# Tuning a minibinder against a fungal kinase domain

The target was a protein from the fungus Exidia glandulosa HHB12029, annotated as containing a serine-threonine/tyrosine-protein kinase catalytic domain; the sequence used may be just one domain of it. The site was a mostly helical surface with both hydrophobic and polar side chains, which a 93-residue minibinder met with its second and third helices.

Target sequence: MTTATDIYAFAWLVLHVFTDIDPQDLARNPKIMSMIASGVKPNRPGPDMLPTLRGLNDTIWAILLQCWEIAPDARPSISEVLRALSP

Starting binder: HRMQKIADKYQKKFQKVEKKLDKAKTSDERRDVYNELADGYGKLMSKKVADIRKKIKGPKSIKAIFEVIAKPFAPIAKPIALMIKLLRRVLFN

Folding the sequences together gives this model.
Amino acid sequence: MTTATDIYAFAWLVLHVFTDIDPQDLARNPKIMSMIASGVKPNRPGPDMLPTLRGLNDTIWAILLQCWEIAPDARPSISEVLRALSP
Amino acid sequence: HRMQKIADKYQKKFQKVEKKLDKAKTSDERRDVYNELADGYGKLMSKKVADIRKKIKGPKSIKAIFEVIAKPFAPIAKPIALMIKLLRRVLFN
Repeated sequence: MTTATDIYAFAWLVLHVFTDIDPQDLARNPKIMSMIASGVKPNRPGPDMLPTLRGLNDTIWAILLQCWEIAPDARPSISEVLRALSP
Repeated sequence: HRMQKIADKYQKKFQKVEKKLDKAKTSDERRDVYNELADGYGKLMSKKVADIRKKIKGPKSIKAIFEVIAKPFAPIAKPIALMIKLLRRVLFN
């Protein structure tokens, strides 16, 4: 069902859910679109910003970084991501 | 249902954009392709985020949030993958 490109896109979707900025507004920024296309990882939201306050912690960020790995075979499956979130 | 219909719409849109990119010769034509891709990404992700946020109202664990996102992701995975492929072509080719 899912491919390595699917998990990459999934991680962006997760970030969008934690962020209040409408993806339509983000897509107007060519730097954001270039980042999505190239695999350059986004900057982590600061500790006082909304995504972090919503729970985007060290563990979650590490998982997102793994989903954004340049090498497709370095990316986890959705099942592996969900298991990593279990205590 | 609704997300599958939306996903099918964007898949067809990006397939047309692929043909347009195959024929693009000028900077203006490539800029038009870029604008269509960026607009498509923004609109599709915006619709998906809105759908997800309706489902996660109230306090939820991080795992529950990921599960809500993961279940309905499959319908839009294909058009997003095509869009990313085309975006790489237009920006880095």

All structures and binding outcomes here were computed, not measured. Each variant was built on and compared with the best design so far, the incumbent, and its changes were kept only if it ranked higher.

## 1. A38S

Binder A38, in helix 2, rested against target M33. With serine there, the variant ranked about level with the starting design, which stayed. S38 kept the M33 contact, suggesting that a small polar side chain fitted as well as a methyl group.

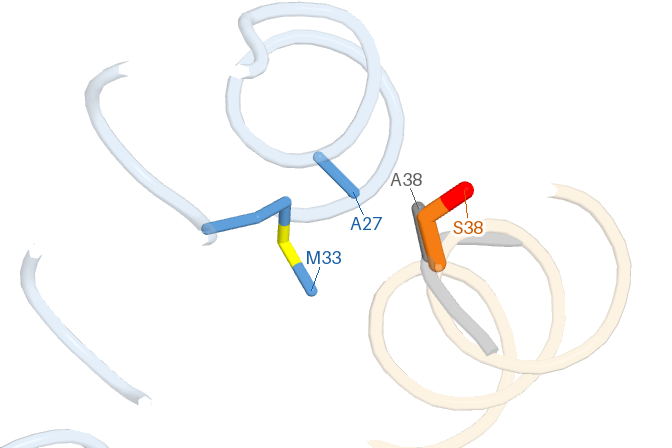
A38S near target A27 and M33, with the old side chain gray, the new one orange and target residues blue. The close-ups each come from a single predicted structure, whose polar contacts are dashed; only those that persist from model to model count as bonds in the text.

## 2. Y41I

Binder Y41, in helix 2, hydrogen-bonded to target H16 and packed against H16, M33 and I36. The predicted effect of isoleucine was strongly negative. I41 only grazed M33, and binder M45 also lost touch with H16. A short, branched side chain apparently could replace neither the ring's reach nor its hydroxyl.

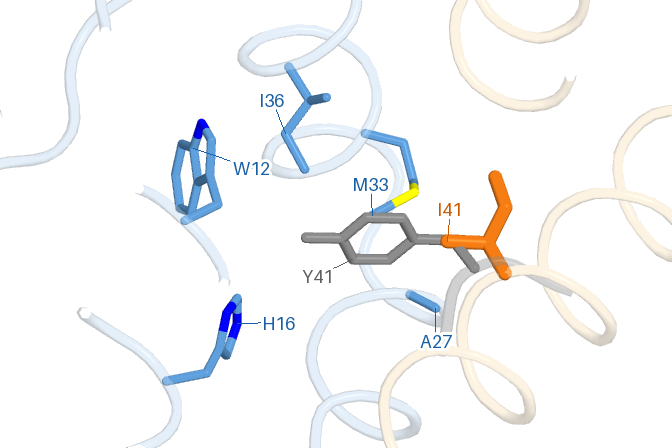
Y41I with target W12, H16, M33 and I36.

## 3. P72Y

Binder P72, in helix 3, had no persistent contact with the target. The tyrosine variant came out ahead in the prediction and became the incumbent, so Y72 was carried forward.

Y72 made no lasting target contact either, while binder I62 shifted from target G55 to L85. The contacts offered no clear explanation. Proline lacks the backbone NH needed for helical hydrogen bonding, so removing it may have steadied the helix.

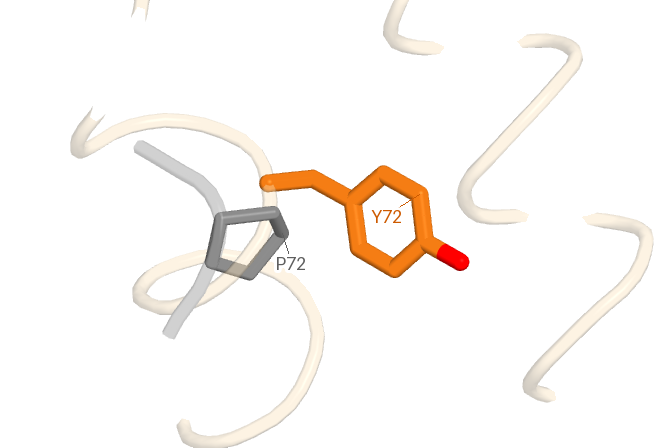
P72Y, with no target residue near enough to be drawn.

## 4. I62W, L87Y and R88E

In binder helix 3, I62 lay against target F18, I60 and L85, and L87 against M33 and A37. R88 touched target A37 and hydrogen-bonded to its backbone. The variant ranked far lower.

W62 gained target G55 and L56, including a backbone hydrogen bond to G55, but gave up L85. Y87 lost A37, and E88 lost the hydrogen bond, since glutamate cannot donate one as arginine does. Removing the like-charge pairing with target R75 evidently did not compensate, though no single change could be blamed.

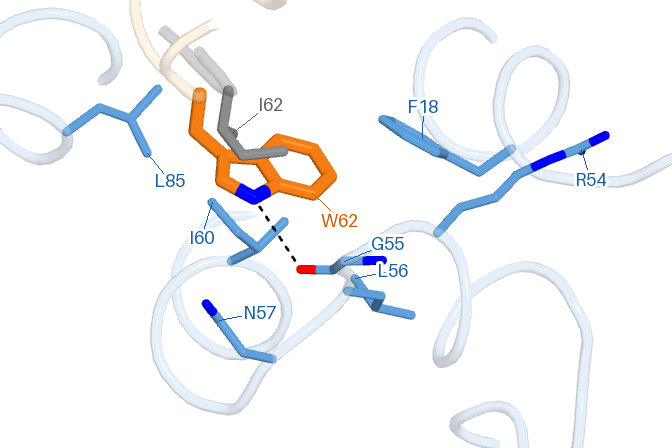
I62W among target F18, G55, L56, I60 and L85.

## 5. Y41F, A70M and L91V

Binder Y41 held target H16, M33 and I36. In helix 3, A70 brushed target F10 and I78, and L91 leaned on S34. This combination was heavily disfavored by the calculation.

F41 kept M33 and I36 but lost H16 entirely. M70 reached target F10, I78, V81 and L82 while binder E67 lost L82, and V91 moved to target A37. The missing tyrosine hydroxyl was a plausible cause, but crowding by methionine or the shorter valine could have contributed.

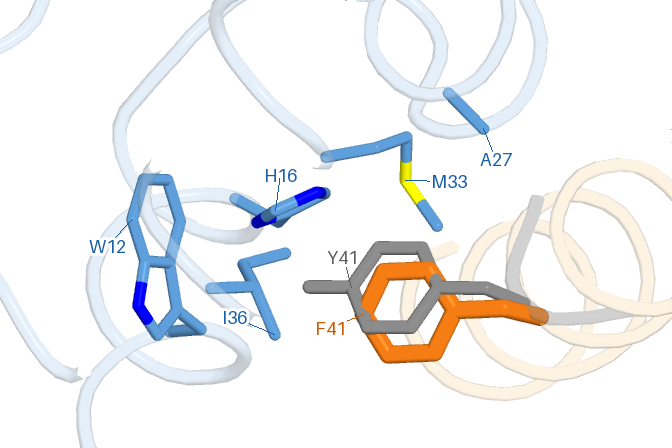
Y41F with target W12, H16, M33 and I36.

## 6. I84R

Binder I84, in helix 3, packed against target Y8 and I36. Arginine made no clear difference to the ranking, and the incumbent stayed.

R84 retained both contacts and added a salt bridge to target D6 and a hydrogen bond to the I36 backbone. However, it sat near the positive target R75, binder A77 and A81 lost their contacts, and binder R88 lost its hydrogen bond. The gains and losses probably canceled.

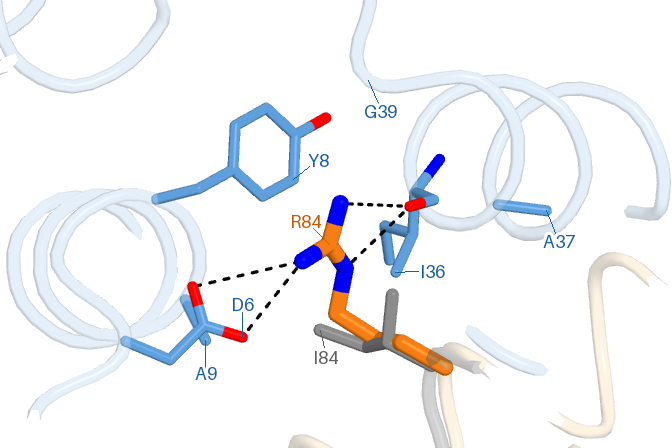
I84R beside target D6, Y8, I36 and A37.

## 7. Y41F, K43Q and I56P

Along binder helix 2, Y41 was bonded to target H16, K43 lay on Q24, and I56 just reached V17. The variant underperformed badly in silico.

F41 again lost H16, Q43 hardly met Q24, and P56 had no stable contact. Binder R53 also lost its hydrogen bond to the target V17 backbone. The result fitted a need for tyrosine at 41, although proline may also have distorted the helix.

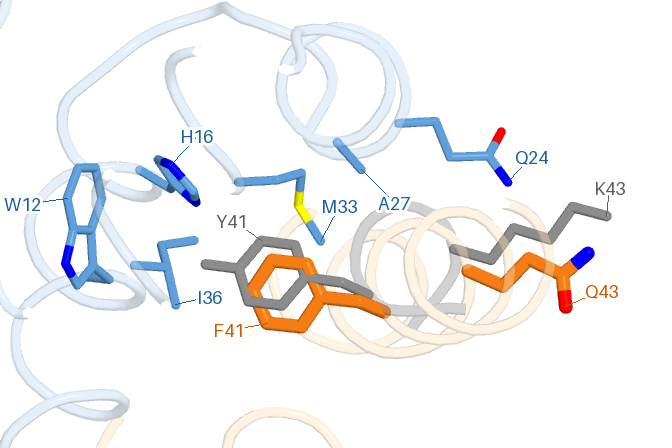
Y41F and K43Q with target H16, Q24, M33 and I36.

## 8. A70V

Binder A70 made only glancing contact with target F10 and I78. Valine came out even in the prediction and was not kept. V70 packed against target F10, I78 and L82, but binder E67 lost L82, so the extra bulk may have traded one contact for another.

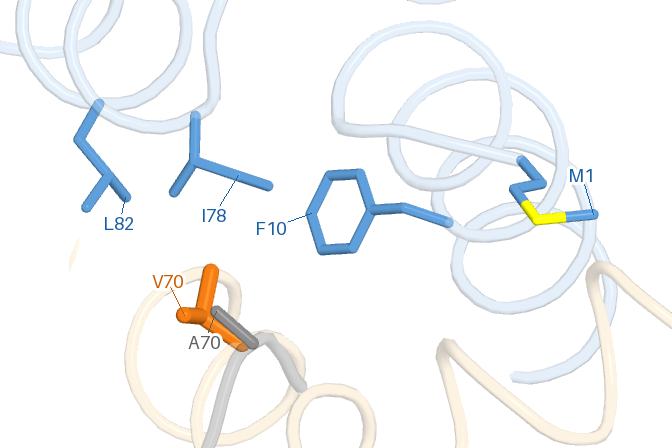
A70V near target F10, I78 and L82.

## 9. V49A, R53K and F92W

In binder helix 2, V49 touched target H16, V17 and P23, and R53 hydrogen-bonded to the backbone of V17 and T19. F92, ending helix 3, covered target A37 and S38. The predicted effect was negative.

A49 kept only H16, and W92 only S38. K53 held the T19 bond and touched V17 without bonding to it. Thinner hydrophobic packing was a reasonable explanation, but the three changes were not separated.

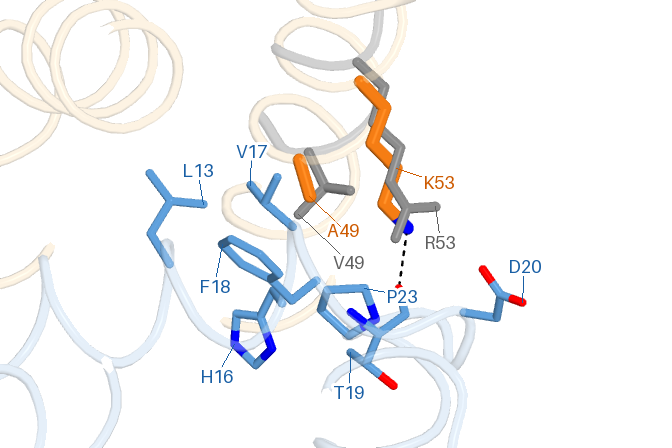
R53K and V49A with target H16, V17, T19 and P23.

## 10. A70G

Here binder A70, lightly touching target F10 and I78, lost its methyl group. The calculation showed no preference, leaving the incumbent in place. G70 still brushed F10. With glycine and valine both tolerated, this position seemed to contribute little.

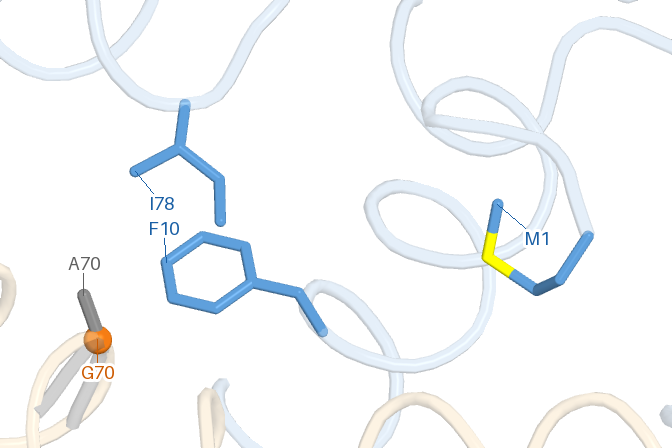
A70G near target M1, F10 and I78.

## 11. A38S, R53K and F73L

Binder A38 touched target M33, and R53 bonded to the V17 and T19 backbone. F73, in helix 3, lay across target D6, A9, F10 and L13. The variant ranked alongside the incumbent and was set aside.

S38 kept M33, and K53 kept the T19 bond. L73 exchanged D6 for target M1 while holding the rest, so an aromatic ring appeared unnecessary there. Tolerance of K53 also pointed toward V49A or F92W as the trouble in variant 9.

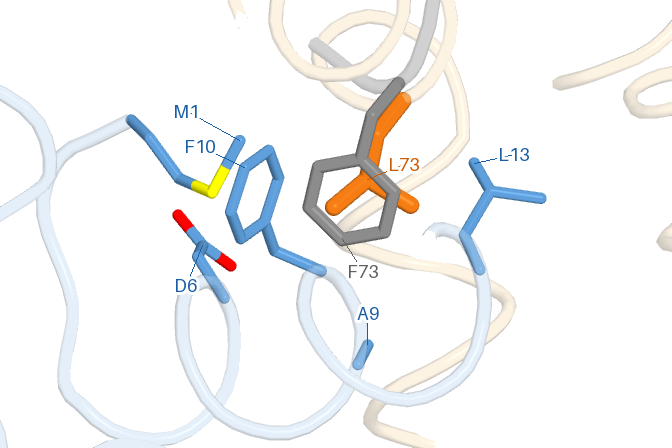
F73L with target M1, D6, A9, F10 and L13.

## 12. K48R, F66Q and L91V

Binder K48, in helix 2, rested on target L13, and L91 on S34. F66, in helix 3, nestled among target F10, V14, I60, V81 and L85. The variant came out far behind in the prediction.

R48 kept L13 and V91 again moved to A37, while Q66 retained only L85. Putting a polar amide in place of a ring in such a hydrophobic pocket was the likeliest cause, though it was never tested alone.

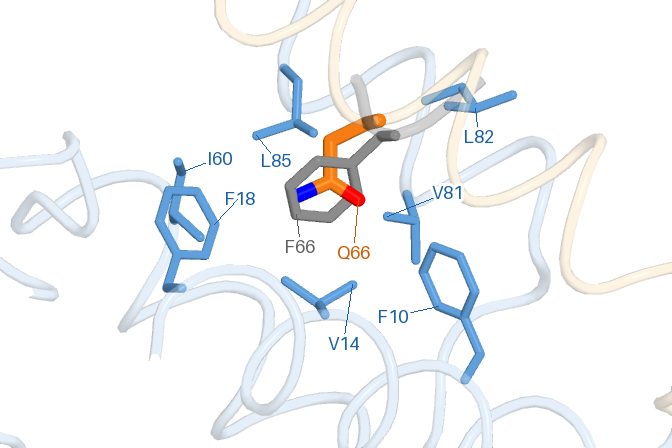
F66Q among target F10, V14, I60, V81 and L85.

## 13. L91G

Binder L91 sat against target S34, near the end of helix 3. Glycine ranked lower. G91 had no consistent target contact, and both the missing side chain and glycine's poor helix propensity could have mattered.

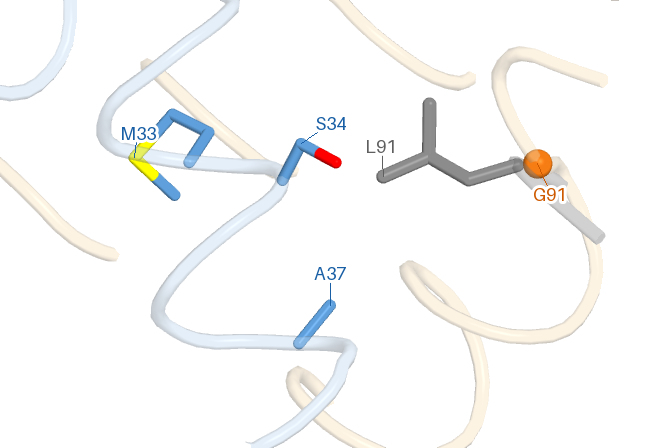
L91G near target M33, S34 and A37.

## 14. I52L, I69F and I84S

Binder I52, in helix 2, touched target L13 and V17. In helix 3, I69 met target F10, L13, V14 and V17, and I84 met Y8 and I36. The calculation strongly disfavored this variant.

L52 preserved its contacts, F69 lost L13, and S84 lost both partners, merely skimming target T5. Serine was probably too short where arginine had sufficed, and the rigid ring at 69 may have fitted poorly; their shares remained unknown.

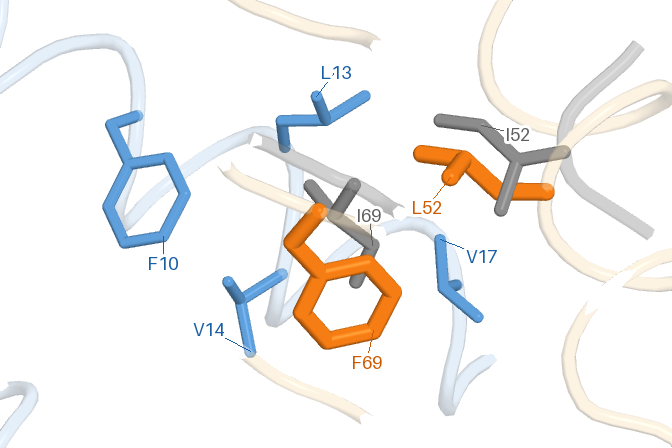
I69F and I52L with target F10, L13, V14 and V17.

## 15. L91E

Binder L91, the neighbor of target S34, became glutamate. The predicted effect was neutral, so leucine stayed. E91 touched both S34 and A37. Set against glycine, this suggested that a longer, helix-friendly side chain mattered more than hydrophobicity.

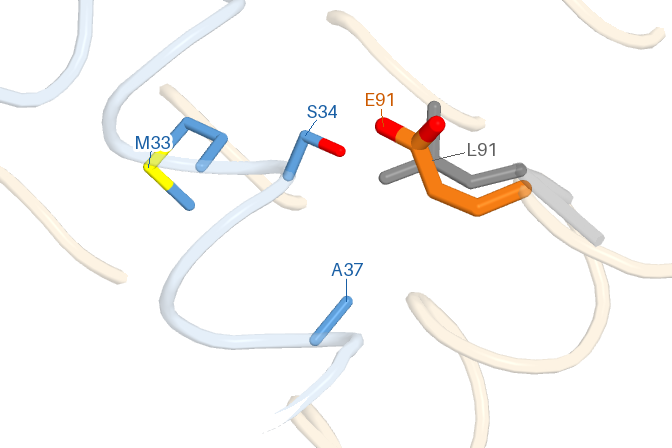
L91E near target M33, S34 and A37.

## 16. Y34I, F73M and F92Y

Binder Y34, in helix 2, touched target M33; F73 touched D6, A9, F10 and L13; and F92 touched A37 and S38. The variant outperformed the incumbent in silico, and all three changes were kept.

I34 had no regular target contact, M73 swapped D6 for M1, and Y92 held the same partners. Binder A38 gained target A27, while L91 lost S34. Flexible methionine may have fitted better, but leucine had made the same contacts in a variant with no gain, so the improvement remained unexplained.

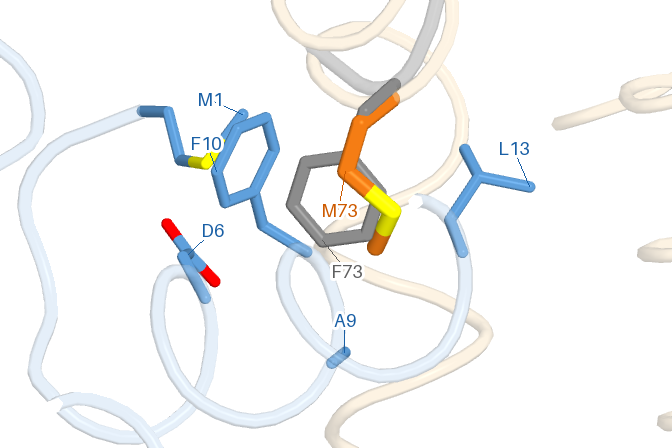
F73M with target M1, D6, A9, F10 and L13.

## The resulting design

The best design was variant 16, carrying Y34I, P72Y, F73M and F92Y. It ranked far above the start, with a confidently predicted interface.

Final binder: HRMQKIADKYQKKFQKVEKKLDKAKTSDERRDVINELADGYGKLMSKKVADIRKKIKGPKSIKAIFEVIAKYMAPIAKPIALMIKLLRRVLYN

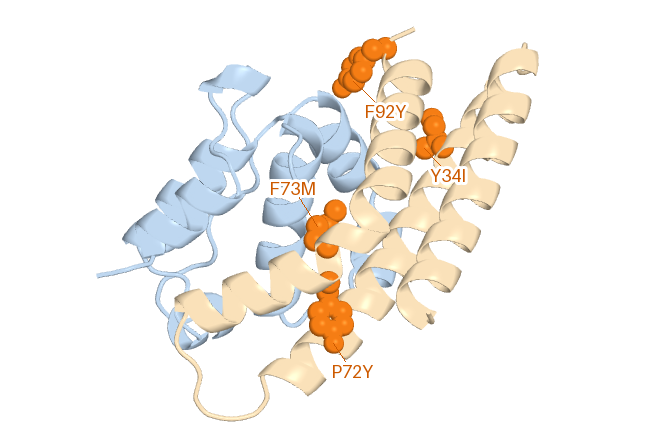
The final complex, with the target pale blue, the binder pale orange and side chains that differ from the start as orange spheres.

## What this target wants

The predictions favored tyrosine at binder 41, bonding to target H16 while covering M33 and I36. They also favored keeping binder F66 in the pocket of target F10, V14, I60, V81 and L85, and aliphatic side chains at binder 49, 52, 62 and 69 over target L13, V17 and F18, though that evidence came from combined changes.

Binder 73 accepted several sizable hydrophobic residues, 84 seemed to need enough reach for target Y8 and I36, and 91 took leucine or glutamate. Small residues sufficed at 38 and 70. The favored designs kept positive hydrogen-bond donors facing the target backbone at binder 53 and 88, and had tyrosine rather than proline at 72, away from the interface.

The calculation argued against replacing binder Y41 or using glycine at 91 and, less directly, against a polar residue at 66 or a short one at 49 or 84. Extra contacts alone, as at 70 and 84, brought no predicted gain.